# Mutating an antibody Fv against a sesame gag domain protein

The target is a retrotransposon gag domain-containing protein from Sesamum, and the sequence used here may represent just one of its domains.

Target sequence: MADELPANCRKPAVTEYDGTTDPQEHLSRFENATLLHRYMDEIKCRIFVTTFSGTAQQWFNQLPTGAIGSFQEFRSLFLCQFANSRIKKTRA

The binder is an antibody Fv of 231 residues, numbered sequentially along each chain rather than by an antibody numbering scheme.

Starting design: VH: EVHLQQSGPELVKPGASVKMSCKTSGYNFSKGSMHWMKQSHGKSLEWIGGIDLYFDTITYNQKFKVRATLTVGRSSSTAYMDLRSLTSEDSAVYYCVREYTRRGSLKAVWGAGTTVTVSS VL: DIVLTQSPGSLTVSLGQRATISCRASESVLFNGESYLHWYQQKPGQSPKLLIYRASNLQFGIPARFNGSGSGTDFALTINPVEADDVATYFCQQGVTRTWTFGGGTKLEIK

Modelled complex:
């Protein structure tokens, strides 16, 4: 029962992020989609996680507890982690 | 400051289930994580699982995943562990632990433990 | 799973001497510049108590004679000088992932 977003929250209408595309572009779409809701940082972080799949979800699941205490921290960790994702995908 | 109140001792028969509680106070419940530990007499600590209270995600030790269920009641600031299909090997002290960061410092507060005795 | 190996398993020292307990991790416990390796003290009949967090940070209220060192995979807890109140079992713990693991413990006794 760990769990639910508050009743006034909605999952943003953005393409899921699987760790293989431009992370800055995903972040920008997410921030634009959530701009007018004025979510508190904790809620914004939880909503951002709902956009993850694949490798991005796996990465998030391995983070130490307390590594993220604000959206700015989450943003920084996310961009750092996936900075090279496009390069890895195109090597095949 | 942060306090943890664990439920009282349990004496149960093999095959039974037990549900333990851990009520926390003194800090925002949605910050940090809540973990459950097993300690058999004279042995090291064995991690059962934990709930990230900030993100509502649960992680289990695979050894316990089939038999343990972790839940929280946010309105009561209480964590629960349901442990099923008990055997004599489950006789131990069970701790809840709240880990969180406050002003840049890591804190870990342990409950006093719930003694579970499985007797045949 | 990250295995933590403590040594020694037990340690007997004289009052006023130095005690050193080591903890080796099977994989690095480093995340974002910090080693997520913690030290606990457990006295008989009591819950464990956090002494040192993230390798070297002394918890509030813990005497300065406790010191943590190391990074990545190799860590030590040093108690200097050892006092009678230090008779306990000491554990290292990693939380670099959401899956916690503990060392096997080191029992400290005074001669």
């Amino acid at each position: 029962m760990a769990d639910e977003l508050p009743a006034n929250c909605r999952k943003p209408a953005v393409t899921e992020y699987d760790g293989t595309t431009d992370p800055q572009e995903h972040l920008s779409r997410f921030e634009n989609a959530t701009l007018l809701h004025r979510y508190m940082d904790e809620i914004k972080c939880r909503i951002f996680v709902t956009t993850f799949s694949g490798t991005a979800q796996q990465w998030f699941n391995q983070l130490p507890t307390g590594a993220i205490g604000s959206f700015q921290e989450f943003r920084s960790l996310f961009l750092c982690q996936f900075a090279n994702s496009r390069i890895k995908k195109t090597r095949a | 400051e942060v306090h943890l109140q664990q439920s009282g001792p349990e004496l149960v028969k093999p095959g039974a289930s037990v549900k333990m509680s851990c009520k926390t106070s003194g800090y925002n419940f949605s910050k940090g994580s809540m973990h459950w530990m097993k300690q058999s007499h004279g042995k090291s600590l064995e991690w059962i699982g934990g709930i990230d209270l900030y993100f509502d995600t649960i992680t289990y030790n695979q050894k316990f995943k089939v038999r343990a269920t972790l839940t929280v009641g946010r309105s009561s600031s209480t964590a629960y562990m349901d442990l099923r299909s008990l055997t004599s090997e489950d006789s131990a002290v069970y701790y809840c632990v709240r880990e969180y960061t406050r002003r840049g410092s890591l804190k870990a507060v342990w409950g006093a433990g719930t003694t579970v005795t499985v007797s045949s | 799973d990250i295995v933590l190996t403590q040594s020694p398993g037990s340690l007997t020292v004289s009052l006023g001497q130095r005690a050193t307990i080591s903890c080796r991790a099977s994989e690095s416990v480093l995340f974002n510049g910090e080693s997520y390796l913690h030290w606990y003290q457990q006295k008989p009949g009591q819950s464990p108590k956090l002494l040192i967090y993230r390798a070297s940070n002394l918890q509030f209220g813990i005497p300065a004679r406790f010191n943590g060192s190391g990074s990545g995979t190799d860590f030590a807890l040093t108690i200097n000088p050892v006092e009678a109140d230090d008779v306990a079992t000491y554990f290292c713990q990693q939380g670099v992932t959401r899956t916690w693991t503990f060392g096997g413990g080191t029992k400290l006794e005074i001669k």

The site combines helices and a loop. The target's helices supply the charged D41, E42 and R46, the polar N61 and Q62, and the largely nonpolar C45, V49, F60, F74 and L77. The loop runs from L63 to S70.

In the starting design, heavy Y54 lies against target E42 and C45, heavy F55 sits in a hydrophobic patch around target F60, and heavy D56 forms a salt bridge with target R46. Heavy S33 and light F31, Y36 and R98 meet the loop. All structures and outcomes here are computed, and none has been confirmed by experiment.

## Light E34->K

The light E34->K mutant is set against the starting design, and its predicted binding is indistinguishable. This CDR-L1 position makes no lasting contact with the target as either glutamate or lysine, which probably explains why reversing its charge matters so little. The mutation is dropped.

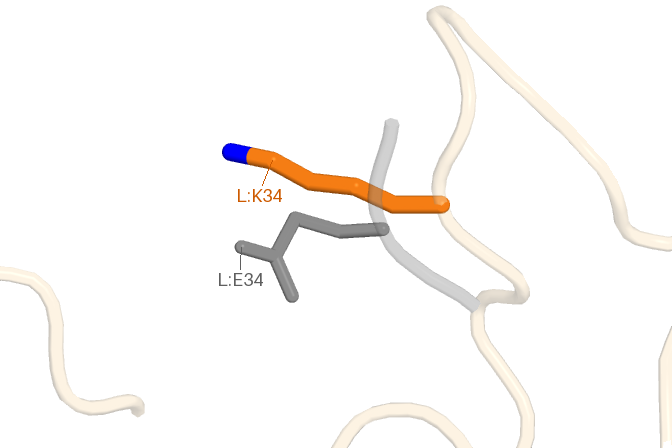
Light E34->K has no target residue near enough to draw; in the close-ups, the old side chain is gray, the new one orange and target residues blue. Only one of the repeated predictions is pictured each time, with dashes for its possible hydrogen bonds; the text counts only contacts that most of the models share.

## Heavy Y54->F

The binder is altered by heavy Y54->F, and its modelled grip on the target tightens. The phenylalanine, in CDR-H2, keeps the tyrosine's contacts with target E42 and C45, extends to I68, G69 and S70, and hydrogen bonds through its backbone to R46. Heavy K31 also gains a hydrogen bond to the backbone of target G69. Removing the hydroxyl plausibly lets the ring settle closer to the loop. This mutant becomes the running best.

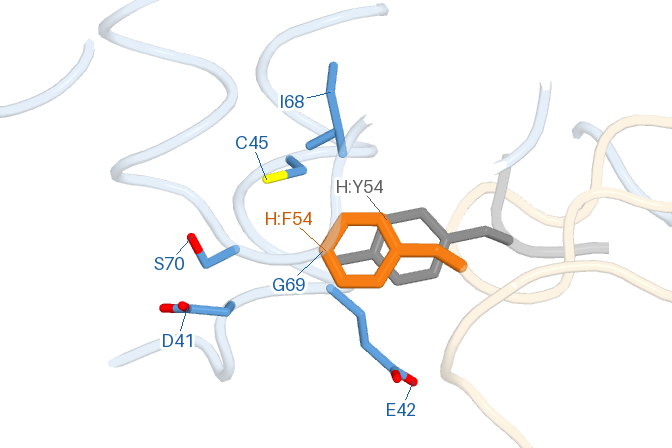
Heavy Y54->F is shown with target D41, E42, C45, I68, G69 and S70.

## Light F31->I + light R98->Y

Consider light F31->I + light R98->Y, which worsens predicted binding severely. In the running best, light F31 rests on target L63, P64 and L77, while light R98, in CDR-L3, hydrogen bonds to the backbone of target F60, N61 and L63. The mutant has no reliable bound structure, so its contacts cannot be described. Isoleucine lacks the flat ring and tyrosine lacks arginine's array of hydrogen bond donors, but either loss could be responsible. Both mutations are discarded.

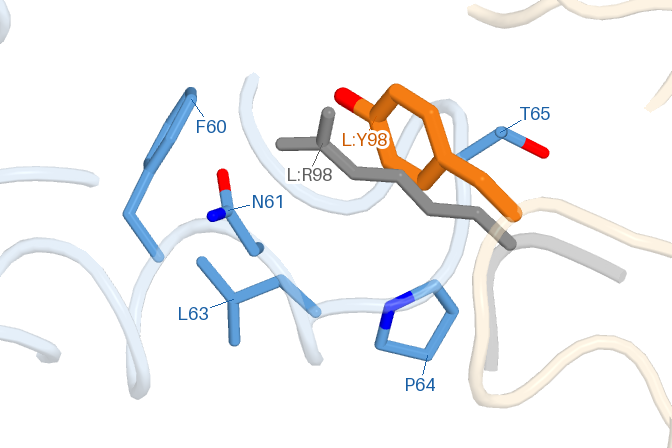
Light R98->Y is shown with target F60, N61, L63, P64 and T65.

## Heavy S30->L

In silico, heavy S30->L should not appreciably alter affinity for the target. The CDR-H1 serine hydrogen bonds to target E42, whereas leucine simply leans against that residue. One modest contact appears to replace another, and the running best keeps its serine.

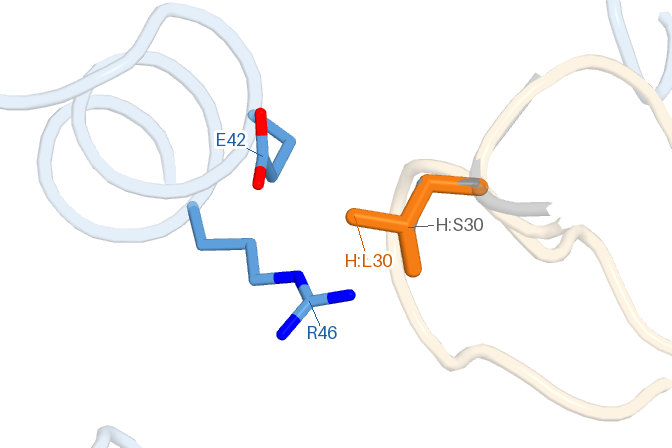
Heavy S30->L is shown with target E42 and R46.

## Heavy F55->Y + heavy T57->V

In terms of predicted binding, heavy F55->Y + heavy T57->V is an improvement over the running best. Tyrosine retains contact with target R46, V49 and F60 but gives up C45, I68 and F74. Valine, similar in shape to threonine but nonpolar, now lies against target N61, where the threonine only grazed target A2. Heavy K31 trades its bond to target G69 for a salt bridge with E42. The gain cannot be assigned to either mutation alone, and both are carried forward.

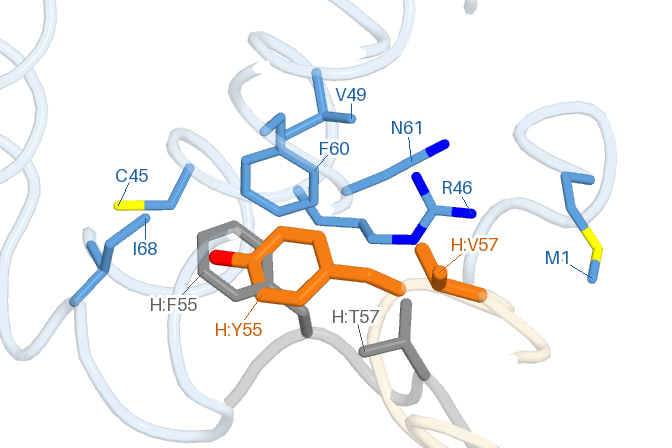
Heavy F55->Y + heavy T57->V is shown with target residues including C45, R46, V49, F60, N61 and I68.

## Heavy N28->S

Here is the prediction for heavy N28->S: binding is flat. Neither side chain engages the target consistently from this CDR-H1 position, so exchanging one small polar residue for another has little to act on. The running best is unchanged.

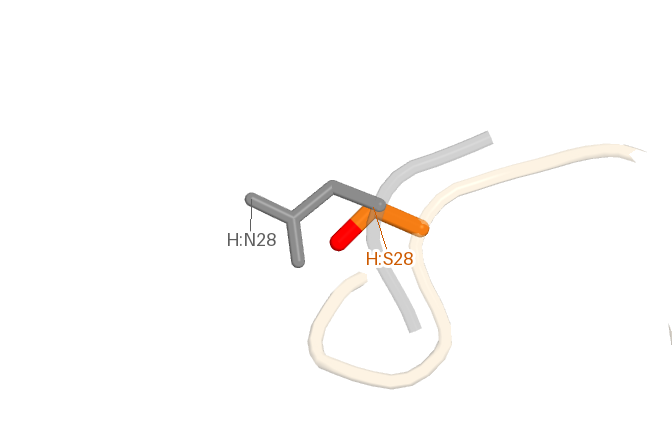
Heavy N28->S is shown with no target residue close enough to draw.

## Heavy Y55->F + heavy D56->L

The heavy Y55->F + heavy D56->L mutant is compared with the running best, and its computed binding is about the same. Phenylalanine recovers target C45, I68 and F74. Leucine touches target E4 and R46 but cannot form aspartate's salt bridge with R46, and the bridge from heavy K31 to target E42 also disappears. Better hydrophobic packing may be offsetting lost charge pairing. Neither mutation is kept.

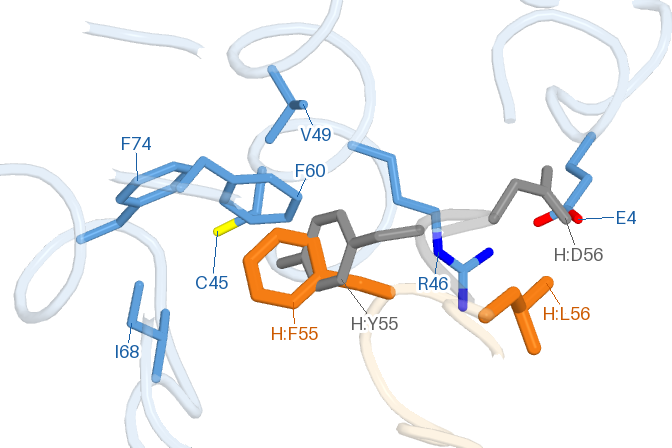
Heavy Y55->F + heavy D56->L is shown with target E4, C45, R46, V49, F60, I68 and F74.

## Heavy F54->R

The binder is altered by heavy F54->R, and its predicted hold on the target loosens. Arginine still touches target E42 and R46 and forms a salt bridge with E42. However, heavy K31 loses its own bridge to that glutamate, and the backbone hydrogen bond from position 54 to target R46 is gone. The new charge pair thus seems only to replace an existing one, while placing a positive group near R46. Phenylalanine stays.

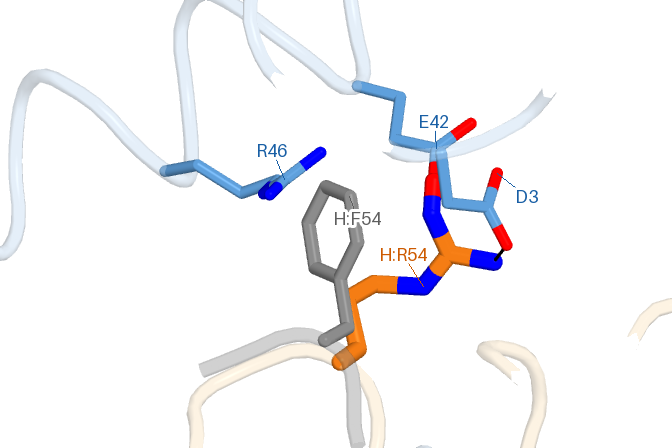
Heavy F54->R is shown with target D3, E42 and R46.

## Heavy Y55->F + heavy A108->M

Consider heavy Y55->F + heavy A108->M, which tends to improve binding in the model. Phenylalanine again reaches target C45, I68 and F74, alongside V49 and F60. Position 108, in CDR-H3, has no stable target contact before or after, so any effect of methionine is presumably indirect.

The Fv also shifts on the target. Heavy S33 and H35 gain hydrogen bonds to target T65, and heavy K31 returns to the backbone of G69, while the salt bridges to target E42 and R46 are lost. Those bridges are evidently dispensable in this arrangement. The two mutations are not separated here, and together they define the new running best.

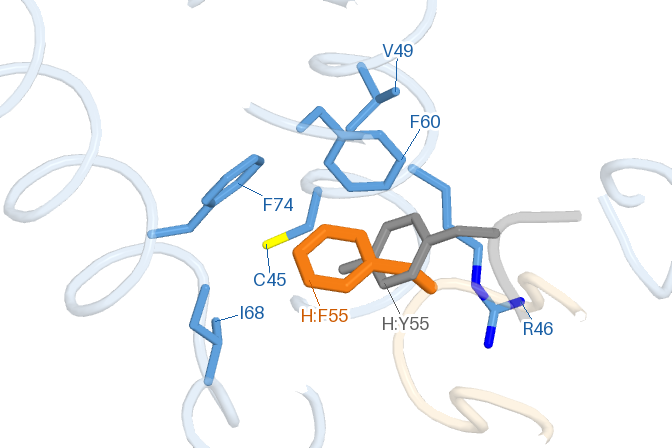
Heavy Y55->F is shown with target C45, R46, V49, F60, I68 and F74.

## Light F31->Y + light T97->Y

In silico, light F31->Y + light T97->Y should lower affinity for the target. Tyrosine at 31 stays on target L63 and P64 and adds a hydrogen bond to W59, but loses L77. Tyrosine at 97 contacts target Q62, much as threonine does. Across the interface, heavy S33 comes away from target T65. The added bulk may disturb how the Fv sits on the loop, although either tyrosine could be the cause. Neither is retained.

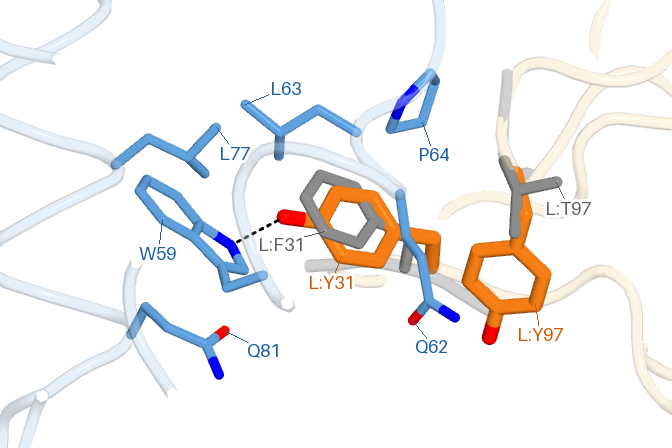
Light F31->Y + light T97->Y is shown with target W59, Q62, L63, P64, L77 and Q81.

## Heavy H35->L + heavy D52->E

For predicted binding, heavy H35->L + heavy D52->E is a large step backward from the running best. Histidine touches and hydrogen bonds to target T65, while leucine makes no persistent contact. The longer glutamate stays on T65 and adds a hydrogen bond to the backbone of target G66, yet heavy S33 loses T65 and heavy K31 loses G69. The fit around T65 appears sensitive to side-chain shape, and the pair is set aside.

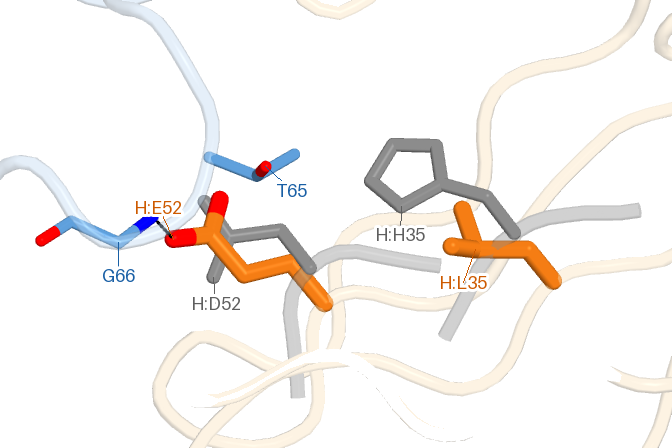
Heavy H35->L + heavy D52->E is shown with target T65 and G66.

## Heavy F54->Y

Here is the call for heavy F54->Y: predicted binding is down. Tyrosine keeps target E42, C45 and G69 but loses I68 and S70, and heavy K31 again lets go of G69. The salt bridge from heavy D56 to target R46 returns without making up the difference. The same preference has now appeared in both directions, which suggests that the hydroxyl hinders close packing against the loop. The running best keeps phenylalanine.

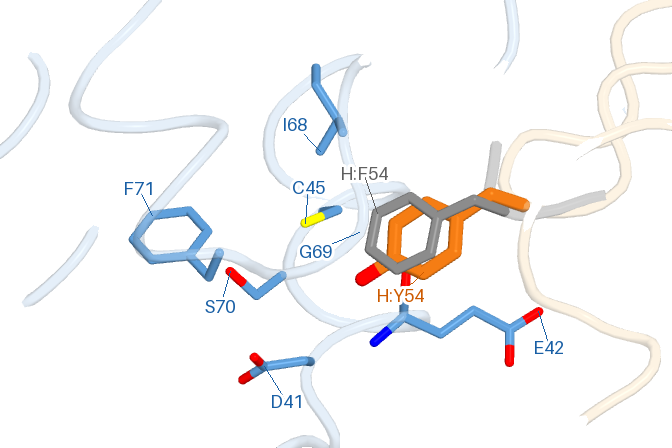
Heavy F54->Y is shown with target residues including E42, C45, I68, G69 and S70.

## Heavy S33->T + heavy D52->S

The heavy S33->T + heavy D52->S mutant is set against the running best, and its modelled binding is far inferior. Threonine still touches target T65 but lacks the serine's hydrogen bond, and the shorter serine at 52 no longer reaches T65 consistently. Heavy H35 also loses its bond to T65, and heavy F54 slips off target I68. Crowding at 33, a gap at 52, or both may unseat the loop. The pair is discarded.

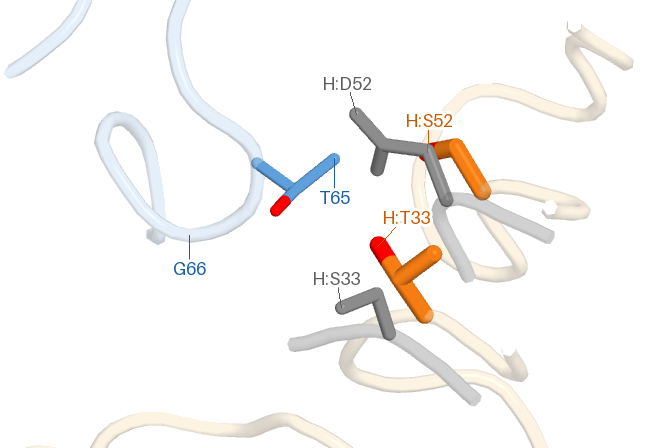
Heavy S33->T + heavy D52->S is shown with target T65 and G66.

## Light R98->M

The binder is altered by light R98->M, and its predicted grip weakens drastically. Arginine hydrogen bonds to the backbone of target F60 and N61 and lies along F60, L63 and T65. With methionine, no dependable binding arrangement emerges. Methionine is similarly long and flexible but has no side-chain donors, so the guanidinium group is probably what counts, presumably by binding backbone carbonyls where the helix ends. This reading also fits the earlier mutant carrying tyrosine here. Arginine stays.

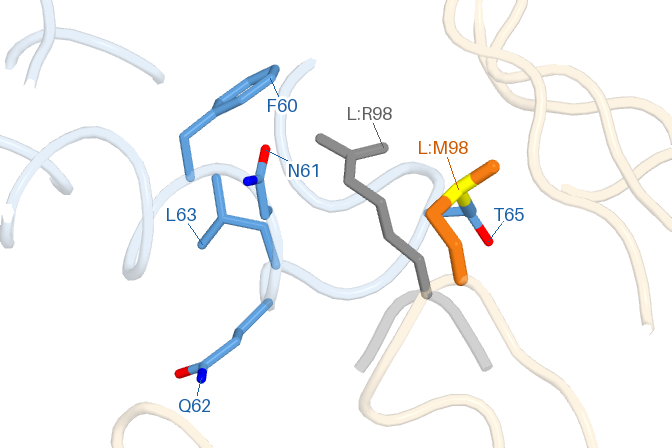
Light R98->M is shown with target F60, N61, Q62, L63 and T65.

## Light T97->H + light W100->L

Consider light T97->H + light W100->L, which tends to worsen computed binding. Histidine keeps the contact with target Q62 and adds a hydrogen bond to its backbone. Tryptophan only brushes target T65, and leucine has no regular contact at all. Heavy S33 and H35 lose their hydrogen bonds to T65, so the tryptophan may support the neighboring heavy-chain residues, though histidine could also be responsible. Neither mutation is adopted.

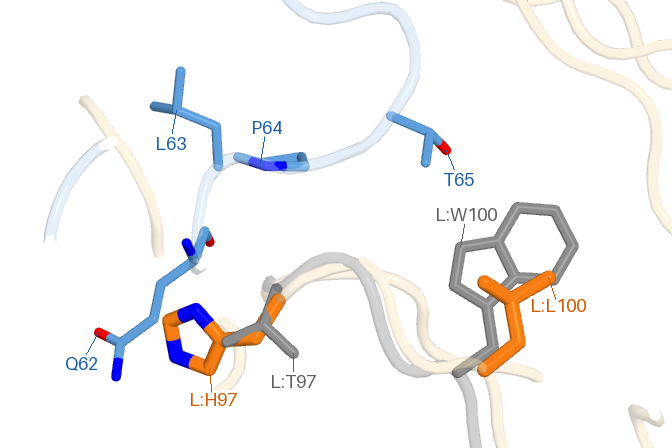
Light T97->H + light W100->L is shown with target Q62, L63, P64 and T65.

## Heavy S33->G

In silico, heavy S33->G should raise affinity for the target. Serine touches and hydrogen bonds to target T65, whereas glycine hardly meets it. Hydrogen bonds from heavy H35 and E99 to T65, and from heavy T101 to the backbone of target G66, also vanish, while heavy S30 gains one to target E42. These contacts do not explain the improvement. Glycine may relieve crowding or allow a more comfortable backbone conformation. The mutation is kept.

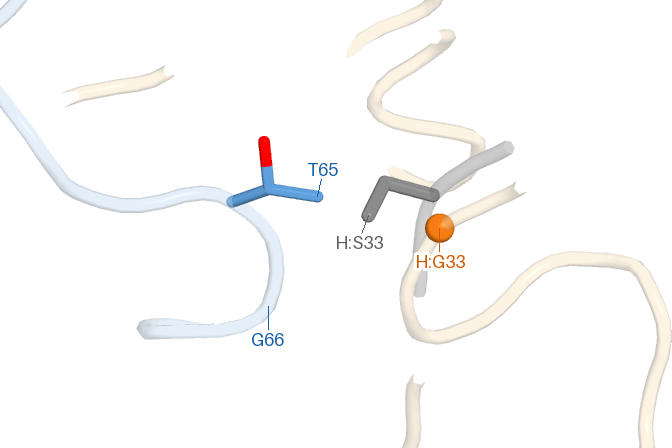
Heavy S33->G is shown with target T65 and G66.

## The resulting design and what the target favors

The best design overall carries heavy S33->G + Y54->F + T57->V + A108->M, with heavy F55 restored and the light chain unchanged. It is predicted to bind far better than the starting design, and its interface is modelled with confidence.

Final design: VH: EVHLQQSGPELVKPGASVKMSCKTSGYNFSKGGMHWMKQSHGKSLEWIGGIDLFFDVITYNQKFKVRATLTVGRSSSTAYMDLRSLTSEDSAVYYCVREYTRRGSLKMVWGAGTTVTVSS VL: DIVLTQSPGSLTVSLGQRATISCRASESVLFNGESYLHWYQQKPGQSPKLLIYRASNLQFGIPARFNGSGSGTDFALTINPVEADDVATYFCQQGVTRTWTFGGGTKLEIK

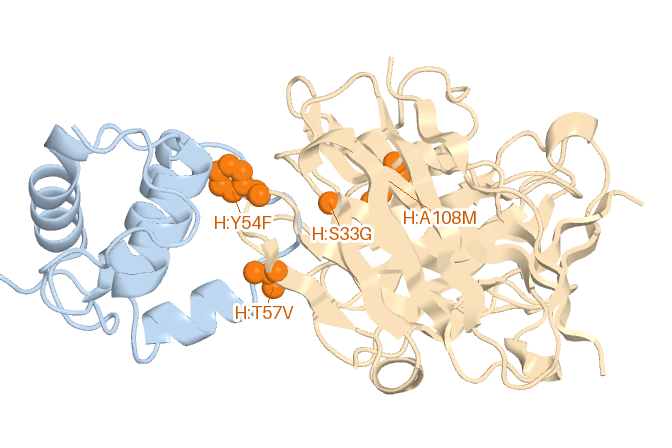
The final complex is shown with the target in pale blue, the binder in pale orange and side chains that differ from the start as orange spheres.

The predictions favor a pair of aromatic rings in CDR-H2. Heavy 54 prefers phenylalanine to tyrosine or arginine, spanning target E42, C45 and I68 to S70. Heavy F55 covers the hydrophobic patch of target C45, V49, F60, I68 and F74, although tyrosine is tolerated there, and heavy V57 adds nonpolar contact with F60. On the light chain, R98 should be kept for its hydrogen bonding to the target backbone around F60. Light F31 and Y36 place rings against target P64, and light T97 meets Q62.

Around target T65, the predictions favor glycine at heavy 33 and retaining heavy H35, heavy D52 and light W100, though the evidence for those three, as for light F31 and T97, comes only from paired mutations. They argue against adding a hydroxyl or positive charge at heavy 54, replacing light R98, or pursuing extra hydrogen bonds and salt bridges at the expense of a close fit to the loop.